The chemical problem at this site was how to cover a patch of methionine, leucine, isoleucine and phenylalanine side chains, spread over helices, strands and loops, while accommodating the polar groups among them. The target was a polyhydroxyalkanoic acid system protein from Zooshikellaceae, and the binder was a nanobody.

Target sequence: MANIEIKRTHGTTIEKAKQAVQQIADEMQSSMGLTCQWDSDYHLTFKQTGVQGSIKVTEERVEIDVKLNAIMKAFKGTIEQQINQRLDKLIKS

Starting nanobody: QVQLVESGGGMVQPGGSLRLSCAASGFTFSTLFMSWVRRAPGKGPEWVSTIVALFGIVSYADSVKGRFTISRDNAKNTLYLQMNSLKPEDTALYYCTAVEGPDFDDDGNATDYWGQGTQVTVSS

A model of the two together, with the target as the first chain:
């Protein structure tokens, strides 16, 4: 199962929340070389060596799951903090 | 084949600055994180700084915080260490390291790559 599970109420419309997720995905692709792909209208997956995850957008929440290999688990707390900081900037709840 | 090649070392006076570079090359370079490690004369290795590929998370040894900045150019596969306010105790051979790991296997199959090092000498 996921090593990091985040559920965050977005307090906006589902379409605005999707736009925020798209912005996060663009930053991950351009700055970190992550491969990001929408598997459906409101479900995005992303991966890099040792890191795999998904972002699901619902009418109420953004739900993020991240799976880390054994080595990347050493950075779990910092990775989770970075995700929350980005959500705080783009989704005000 | 994966290679790490450091450059940018040299001699500077205390208070001076240097920027180290580490060029990574190879066809299958899969990096979890990269680090700078230094070895002062007659001493064992000392960790200096690490950059994690995901989110560009950085960390520093207390002895270099505020003076050194690690960064990475992913397009060029190059790691940098900007060293400011250099002190004689920063004199060392500086190595670039990279950790490559398997995908989601619980068997830790990490591979450590090391460069040959670049000498930094801070003389009063």
């Amino acid at each position: 199962m996921a090593n990091i599970e985040i559920k965050r109420t977005h307090g906006t419309t589902i379409e605005k929340a999707k736009q925020a997720v798209q912005q996060i995905a663009d930053e991950m692709q351009s700055s970190m070389g992550l491969t990001c792909q929408w598997d459906s209208d409101y479900h995005l997956t992303f991966k890099q060596t040792g890191v795999q995850g998904s972002i699901k957008v619902t009418e109420e929440r953004v739900e993020i799951d991240v799976k880390l290999n054994a080595i990347m688990k050493a950075f779990k707390g910092t990775i989770e903090q970075q995700i929350n900081q980005r959500l705080d900037k783009l989704i005000k709840s | 084949q994966v290679q790490l090649v450091e450059s940018g070392g040299g001699m500077v006076q205390p208070g001076g600055s240097l920027r180290l570079s580490c060029a990574a090359s190879g066809f299958t370079f899969s990096t979890l994180f990269m680090s700078w490690v230094r070895r002062a004369p007659g001493k064992g290795p000392e960790w200096v700084s690490t950059i994690v590929a995901l989110f560009g998370i950085v960390s520093y040894a207390d002895s270099v915080k505020g003076r050194f900045t690690i960064s990475r150019d992913n397009a060029k596969n190059t790691l940098y260490l900007q060293m400011n306010s250099l002190k004689p105790e920063d004199t060392a051979l500086y190595y670039c390291t990279a950790v490559e790991g398997p995908d989601f296997d619980d068997d830790g199959n990490a591979t450590d790559y090391w460069g040959q090092g670049t000498q930094v000498t801070v003389s009063s």

All structures and binding effects here were a prediction model's presumably sensible guesses, and none was measured. Numbering ran sequentially along each chain, not by an antibody scheme. The starting nanobody served as the first lead.

The first mutant, F55N, replaced a CDR2 phenylalanine that lay against target Met32, Ile79, Gln82, Ile83 and Arg86. Introducing it brought a decline in predicted binding. No reliable pose emerged, but a small polar amide was probably a poor substitute for a ring on this largely greasy surface.

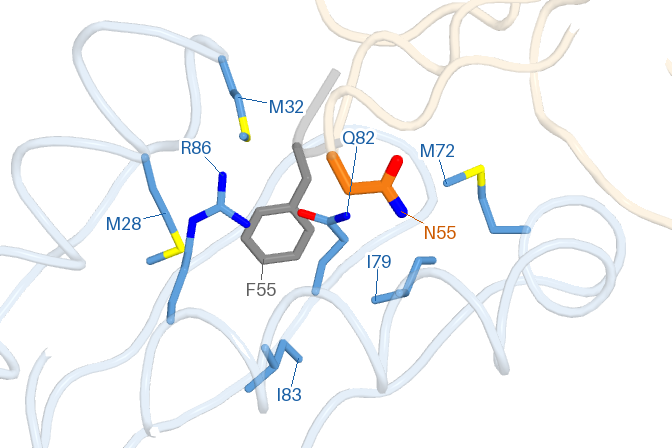
F55N overlaid on the earlier pose, with the old side chain gray, the new one orange, and target residues including Met32, Ile79 and Ile83 blue. Only one of the repeated predictions is pictured each time, with dashes for its possible hydrogen bonds; the text counts only contacts that most of the models share.

L54A shortened the neighboring CDR2 leucine, which touched target Leu34, Val51 and Ile79. Under this mutation, predicted affinity went down. The mutant could not be placed with confidence, though nonpolar contact lost without compensation was a plausible cause.

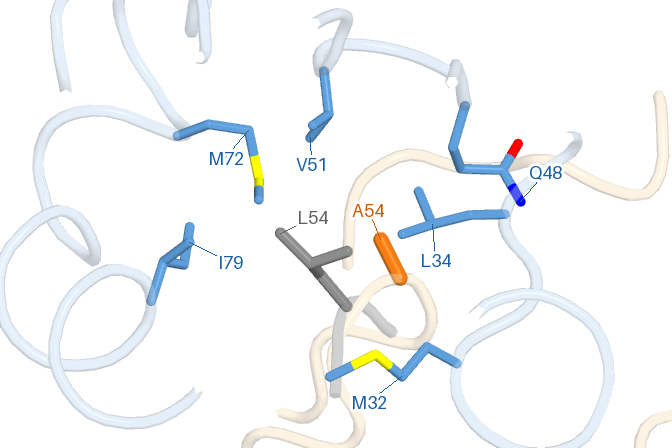
L54A near target Leu34, Val51 and Ile79.

S30G removed a CDR1 side chain that only grazed target Thr49. The computed outcome was a loss of binding. The pose was uncertain, and so faint a contact did not explain the result. The starting design remained the current lead.

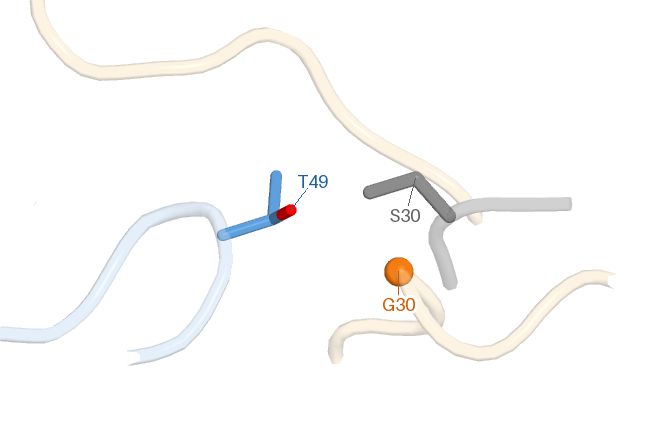
S30G beside target Thr49.

The next mutant combined S30G, A53I, L54A and G108S. Binder Ser30 grazed target Thr49, Ala53 brushed target Met32 and Gln48, Leu54 lay on target Leu34, Val51 and Ile79, and Gly108 in CDR3 had no steady partner. The resulting nanobody was predicted to bind more tightly than the current lead, and all four mutations were carried forward.

Binder Ile53 now rested on target Gln48, and Ala54 on target Gln48 and Val51, while positions 30 and 108 gained nothing. Binder Phe55 traded target Gln82 and Arg86 for Leu34, Val51 and a backbone-to-backbone hydrogen bond with Met32. Framework Asn74 lost its hydrogen bond to the backbone of target Ser31. More bulk at 53 with less at 54 may have let CDR2 settle differently. No mutation could be credited individually, but two that had hurt alone were acceptable in this company.

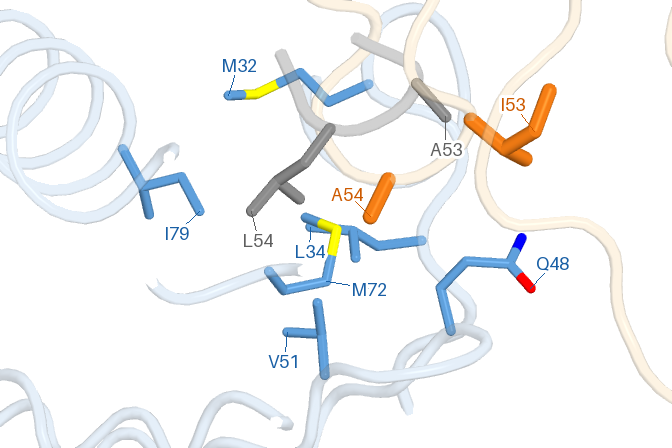
L54A and A53I near target Leu34, Gln48 and Val51.

F55M changed the binder ring that now hydrogen-bonded through its backbone to target Met32 and sat among target Met32, Leu34, Val51, Ile79 and Ile83. Introducing methionine gave a steep decline in modelled binding. There was no dependable pose, but the result suggested that a flexible hydrophobic chain could not replace a flat, rigid ring.

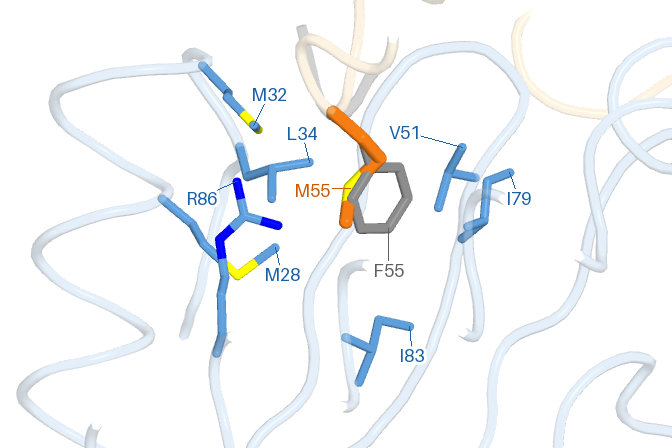
F55M among target Met32, Leu34, Val51 and Ile79.

V52I, I53L, F55R and S108T came together. In the current lead, Val52 touched target Met72 and Phe75, Ile53 touched target Gln48, Phe55 filled its hydrophobic patch, and Ser108 had no lasting contact. Under these mutations, expected affinity fell sharply, and no pose could be trusted. Putting arginine's charge among nonpolar side chains was a likely cost, although it was not tested separately.

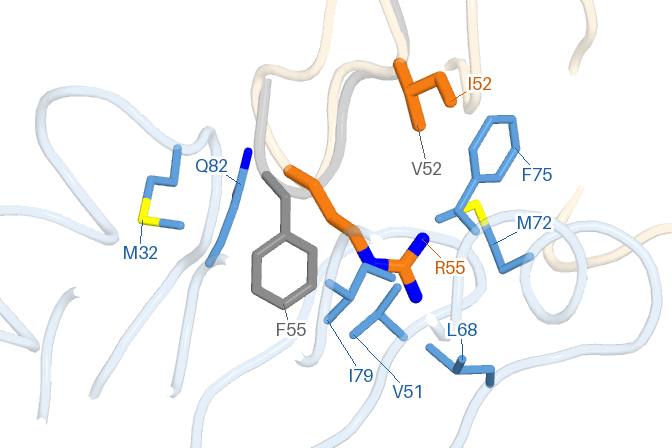
F55R and V52I overlaid on the earlier pose, near target Met32, Met72, Phe75 and Ile79.

F55L put a branched aliphatic group in place of the binder ring contacting target Met32, Leu34, Val51, Ile79 and Ile83. The predicted outcome was a large loss of binding. The new contacts were unresolved, but leucine presumably lacked the breadth to span that patch.

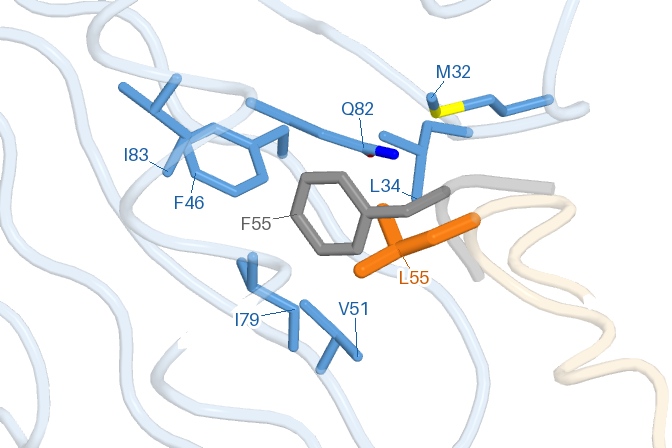
F55L near target Met32, Leu34, Phe46 and Ile79.

F55V replaced the same ring, with the same target partners, by a still smaller side chain. This mutant was modelled as a far looser binder than the current lead. It had no convincing pose, and valine, short and branched close to the backbone, probably left much of the patch uncovered.

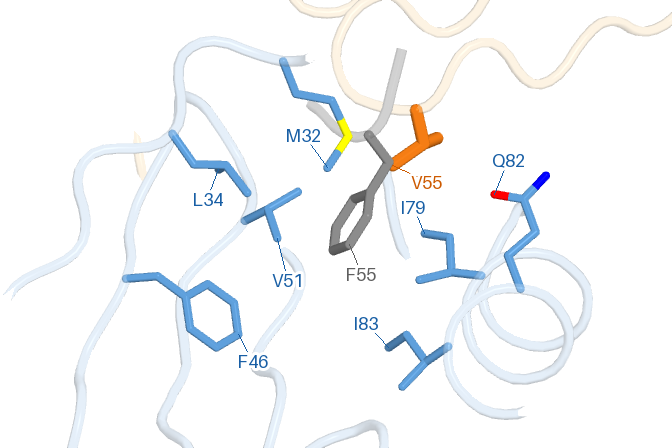
F55V near target Leu34, Val51, Ile79 and Ile83.

Another mutant carried A54L, D103N, F104Y and S108T. Binder Ala54 touched target Gln48 and Val51, while Ser108 had no stable partner. In CDR3, Asp103 hydrogen-bonded to the backbone of target Gly50 and, through its own backbone, to target Asn69. Binder Phe104 lay across target Gly50, Val51, Gln52, Lys67, Leu68 and Asn69. Introducing the set produced a large decline in computed binding and left the pose undetermined. Leucine might no longer have fitted beside binder Ile53, or the lost charge or added hydroxyl might have disturbed CDR3.

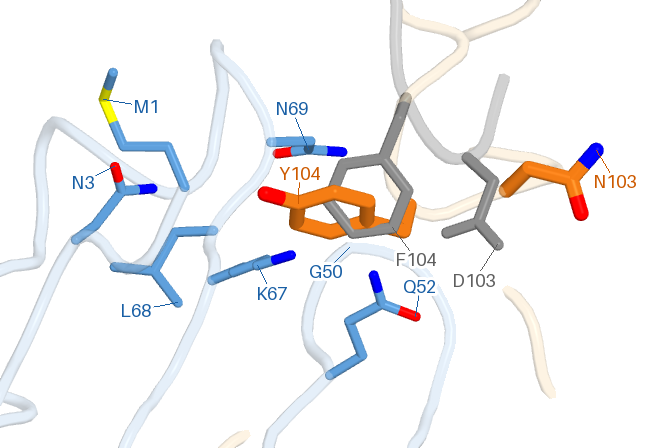
F104Y and D103N near target Gly50, Gln52, Lys67 and Asn69.

F33L altered a CDR1 phenylalanine that had originally rested on target Phe75 but, in the current lead, only skimmed target Ile71. Under F33L, predicted affinity went up, and the mutation was kept. Binder Leu33 settled against target Phe75, perhaps because the smaller side chain fitted the rearranged interface more easily.

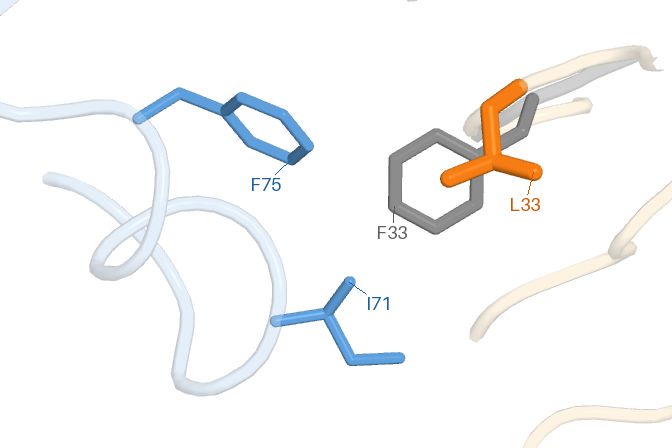
F33L beside target Ile71 and Phe75.

F55M was then made in this new background, where binder Phe55 retained its backbone bond to target Met32 and its five nonpolar partners. The outcome was a heavy loss of predicted binding, with no credible pose. The change in CDR1 had apparently not relaxed the preference for a ring at 55.

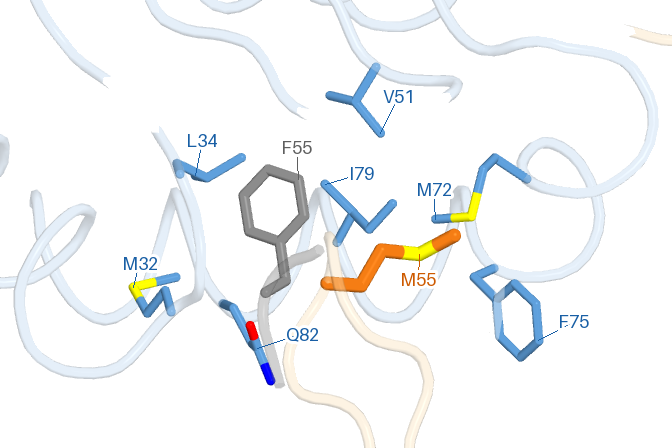
F55M overlaid on the earlier pose, near target Met32, Leu34, Val51 and Ile79.

I53V trimmed one carbon from the CDR2 side chain resting on target Gln48. The mutant was expected to bind about as tightly as the current lead, which kept Ile53. Valine still reached target Gln48, suggesting that the extra carbon contributed little.

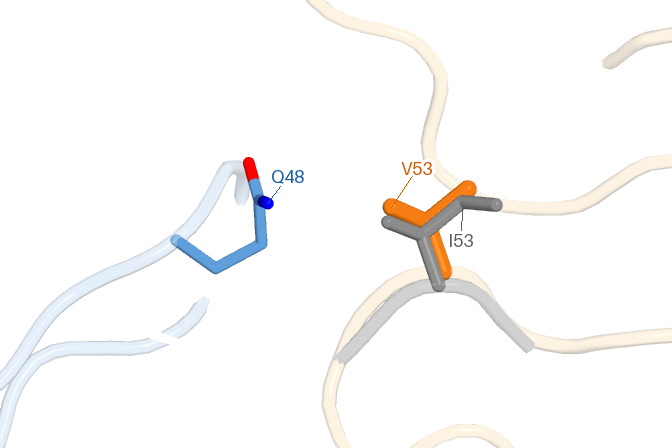
I53V beside target Gln48.

G30L, L32H, D103Q and F104E changed CDR1 and CDR3 together. Binder Gly30 grazed target Thr49, and Leu32 touched target Thr49, Ile71 and Met72. Binder Asp103 bonded to the backbone of target Gly50, while Phe104 covered target residues 50 to 52 and 67 to 69. Introducing these mutations led to a severe decline in modelled binding. No reliable geometry was available, but exchanging two hydrophobic contact residues for polar or charged ones could have been costly.

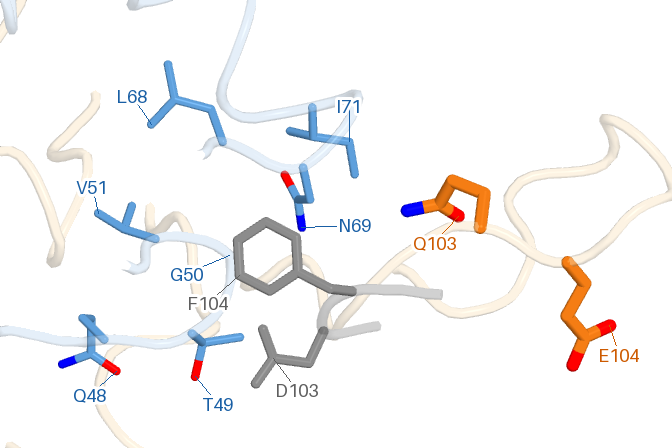
F104E and D103Q overlaid on the earlier pose, near target Gly50, Val51, Leu68 and Asn69.

G30L was also combined with F55P, G56D and F104V. Binder Gly30 and Gly56 lightly touched target Thr49 and Met32, respectively, while Phe55 and Phe104 covered their patches, both including target Val51. Under this combination, computed affinity dropped steeply, and the nanobody's placement was uncertain. Losing both rings was a plausible cause, and proline followed by a residue less flexible than glycine may also have distorted CDR2.

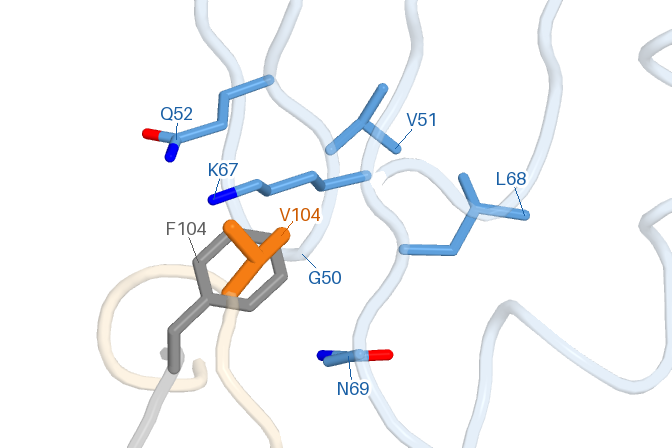
F104V near target Val51, Gln52, Lys67 and Leu68.

V52T swapped a methyl for a hydroxyl on the CDR2 residue touching target Met72 and Phe75. The predicted outcome was a gain in binding, and this mutant became the current lead. Binder Thr52 kept both partners, consistent with its valine-like shape, while Phe55 lost contact with target Ile83. No new hydrogen bond to the target appeared, so the contacts did not explain the gain.

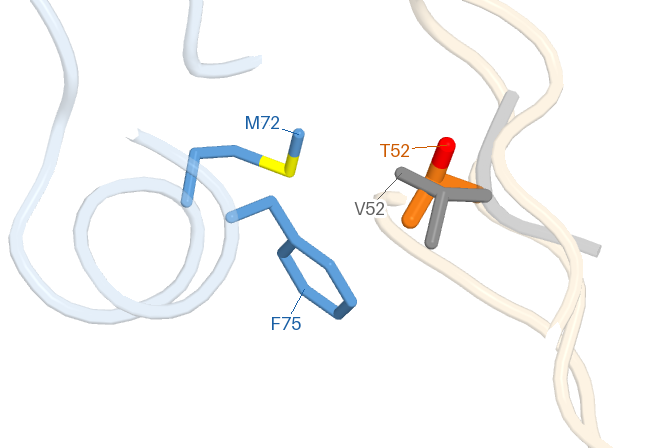
V52T beside target Met72 and Phe75.

T31H, T52Y, P102L and F104I spanned all three CDRs. Binder Thr31 brushed target Thr49, Thr52 touched target Met72 and Phe75, the Pro102 backbone bonded to target Asn69, and Phe104 covered the target segments around Val51 and Leu68. The resulting nanobody was predicted to be a much looser binder than the current lead.

Binder His31 met target Gly33 and Gln48 and formed hydrogen bonds with target Gly33 and Thr49. Binder Tyr52 bonded to the backbone of target Thr49 and kept Met72 but lost Phe75. Binder Leu102 exchanged the Asn69 bond for a backbone bond to target Gly50 and touched target Ile71, and Phe55 regained target Ile83. However, binder Ile104 missed target Gly50 and Asn69, Leu32 left target Thr49 and Ile71, and Leu33 left target Phe75. The added hydrogen bonds apparently did not repay the lost packing.

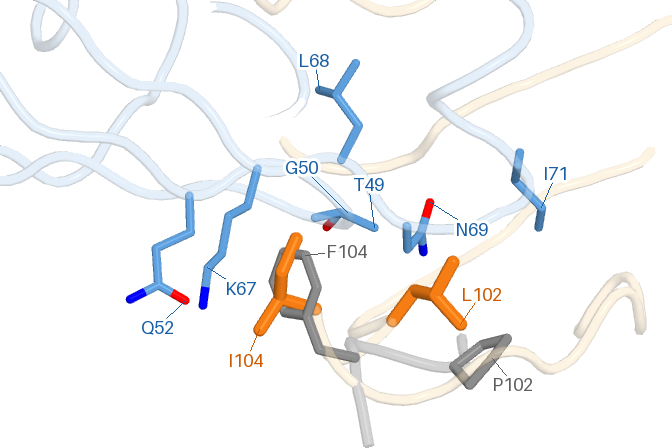
F104I and P102L near target Gly50, Lys67, Asn69 and Ile71.

The best design overall was the V52T lead, carrying S30G, F33L, V52T, A53I, L54A and G108S. It was predicted to bind far better than the start, with moderate confidence in its modelled interface.

Final nanobody: QVQLVESGGGMVQPGGSLRLSCAASGFTFGTLLMSWVRRAPGKGPEWVSTITIAFGIVSYADSVKGRFTISRDNAKNTLYLQMNSLKPEDTALYYCTAVEGPDFDDDSNATDYWGQGTQVTVSS

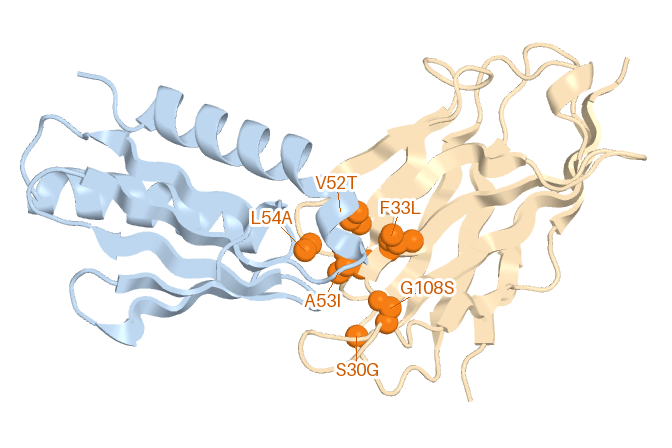
The whole final complex, with the target pale blue, the binder pale orange and side chains that differ from the start as orange spheres.

The predictions favored a binder built around two phenylalanines. The evidence was clearest for Phe55, which lay on target Met32, Leu34, Val51 and Ile79 with a backbone bond to Met32, and for which asparagine, methionine, leucine and valine were all poorer. Binder Phe104 covered the target strands, beside hydrogen bonds from Pro102 and Asp103 to target Asn69 and from Asp103 to target Gly50. Every mutant that replaced Phe104 fared much worse, though always with other mutations present.

Around those rings, the predictions favored modest binder side chains: leucines at 32 and 33 against target Thr49, Ile71 and Phe75, threonine at 52 against target Met72 and Phe75, and isoleucine or valine at 53, paired with alanine at 54, against target Gln48. Binder Ile57, never varied, covered target Phe75, Thr78 and Ile79. The changes to avoid were shrinking or charging either ring, shortening position 54 on its own, and giving up nonpolar packing for extra hydrogen bonds.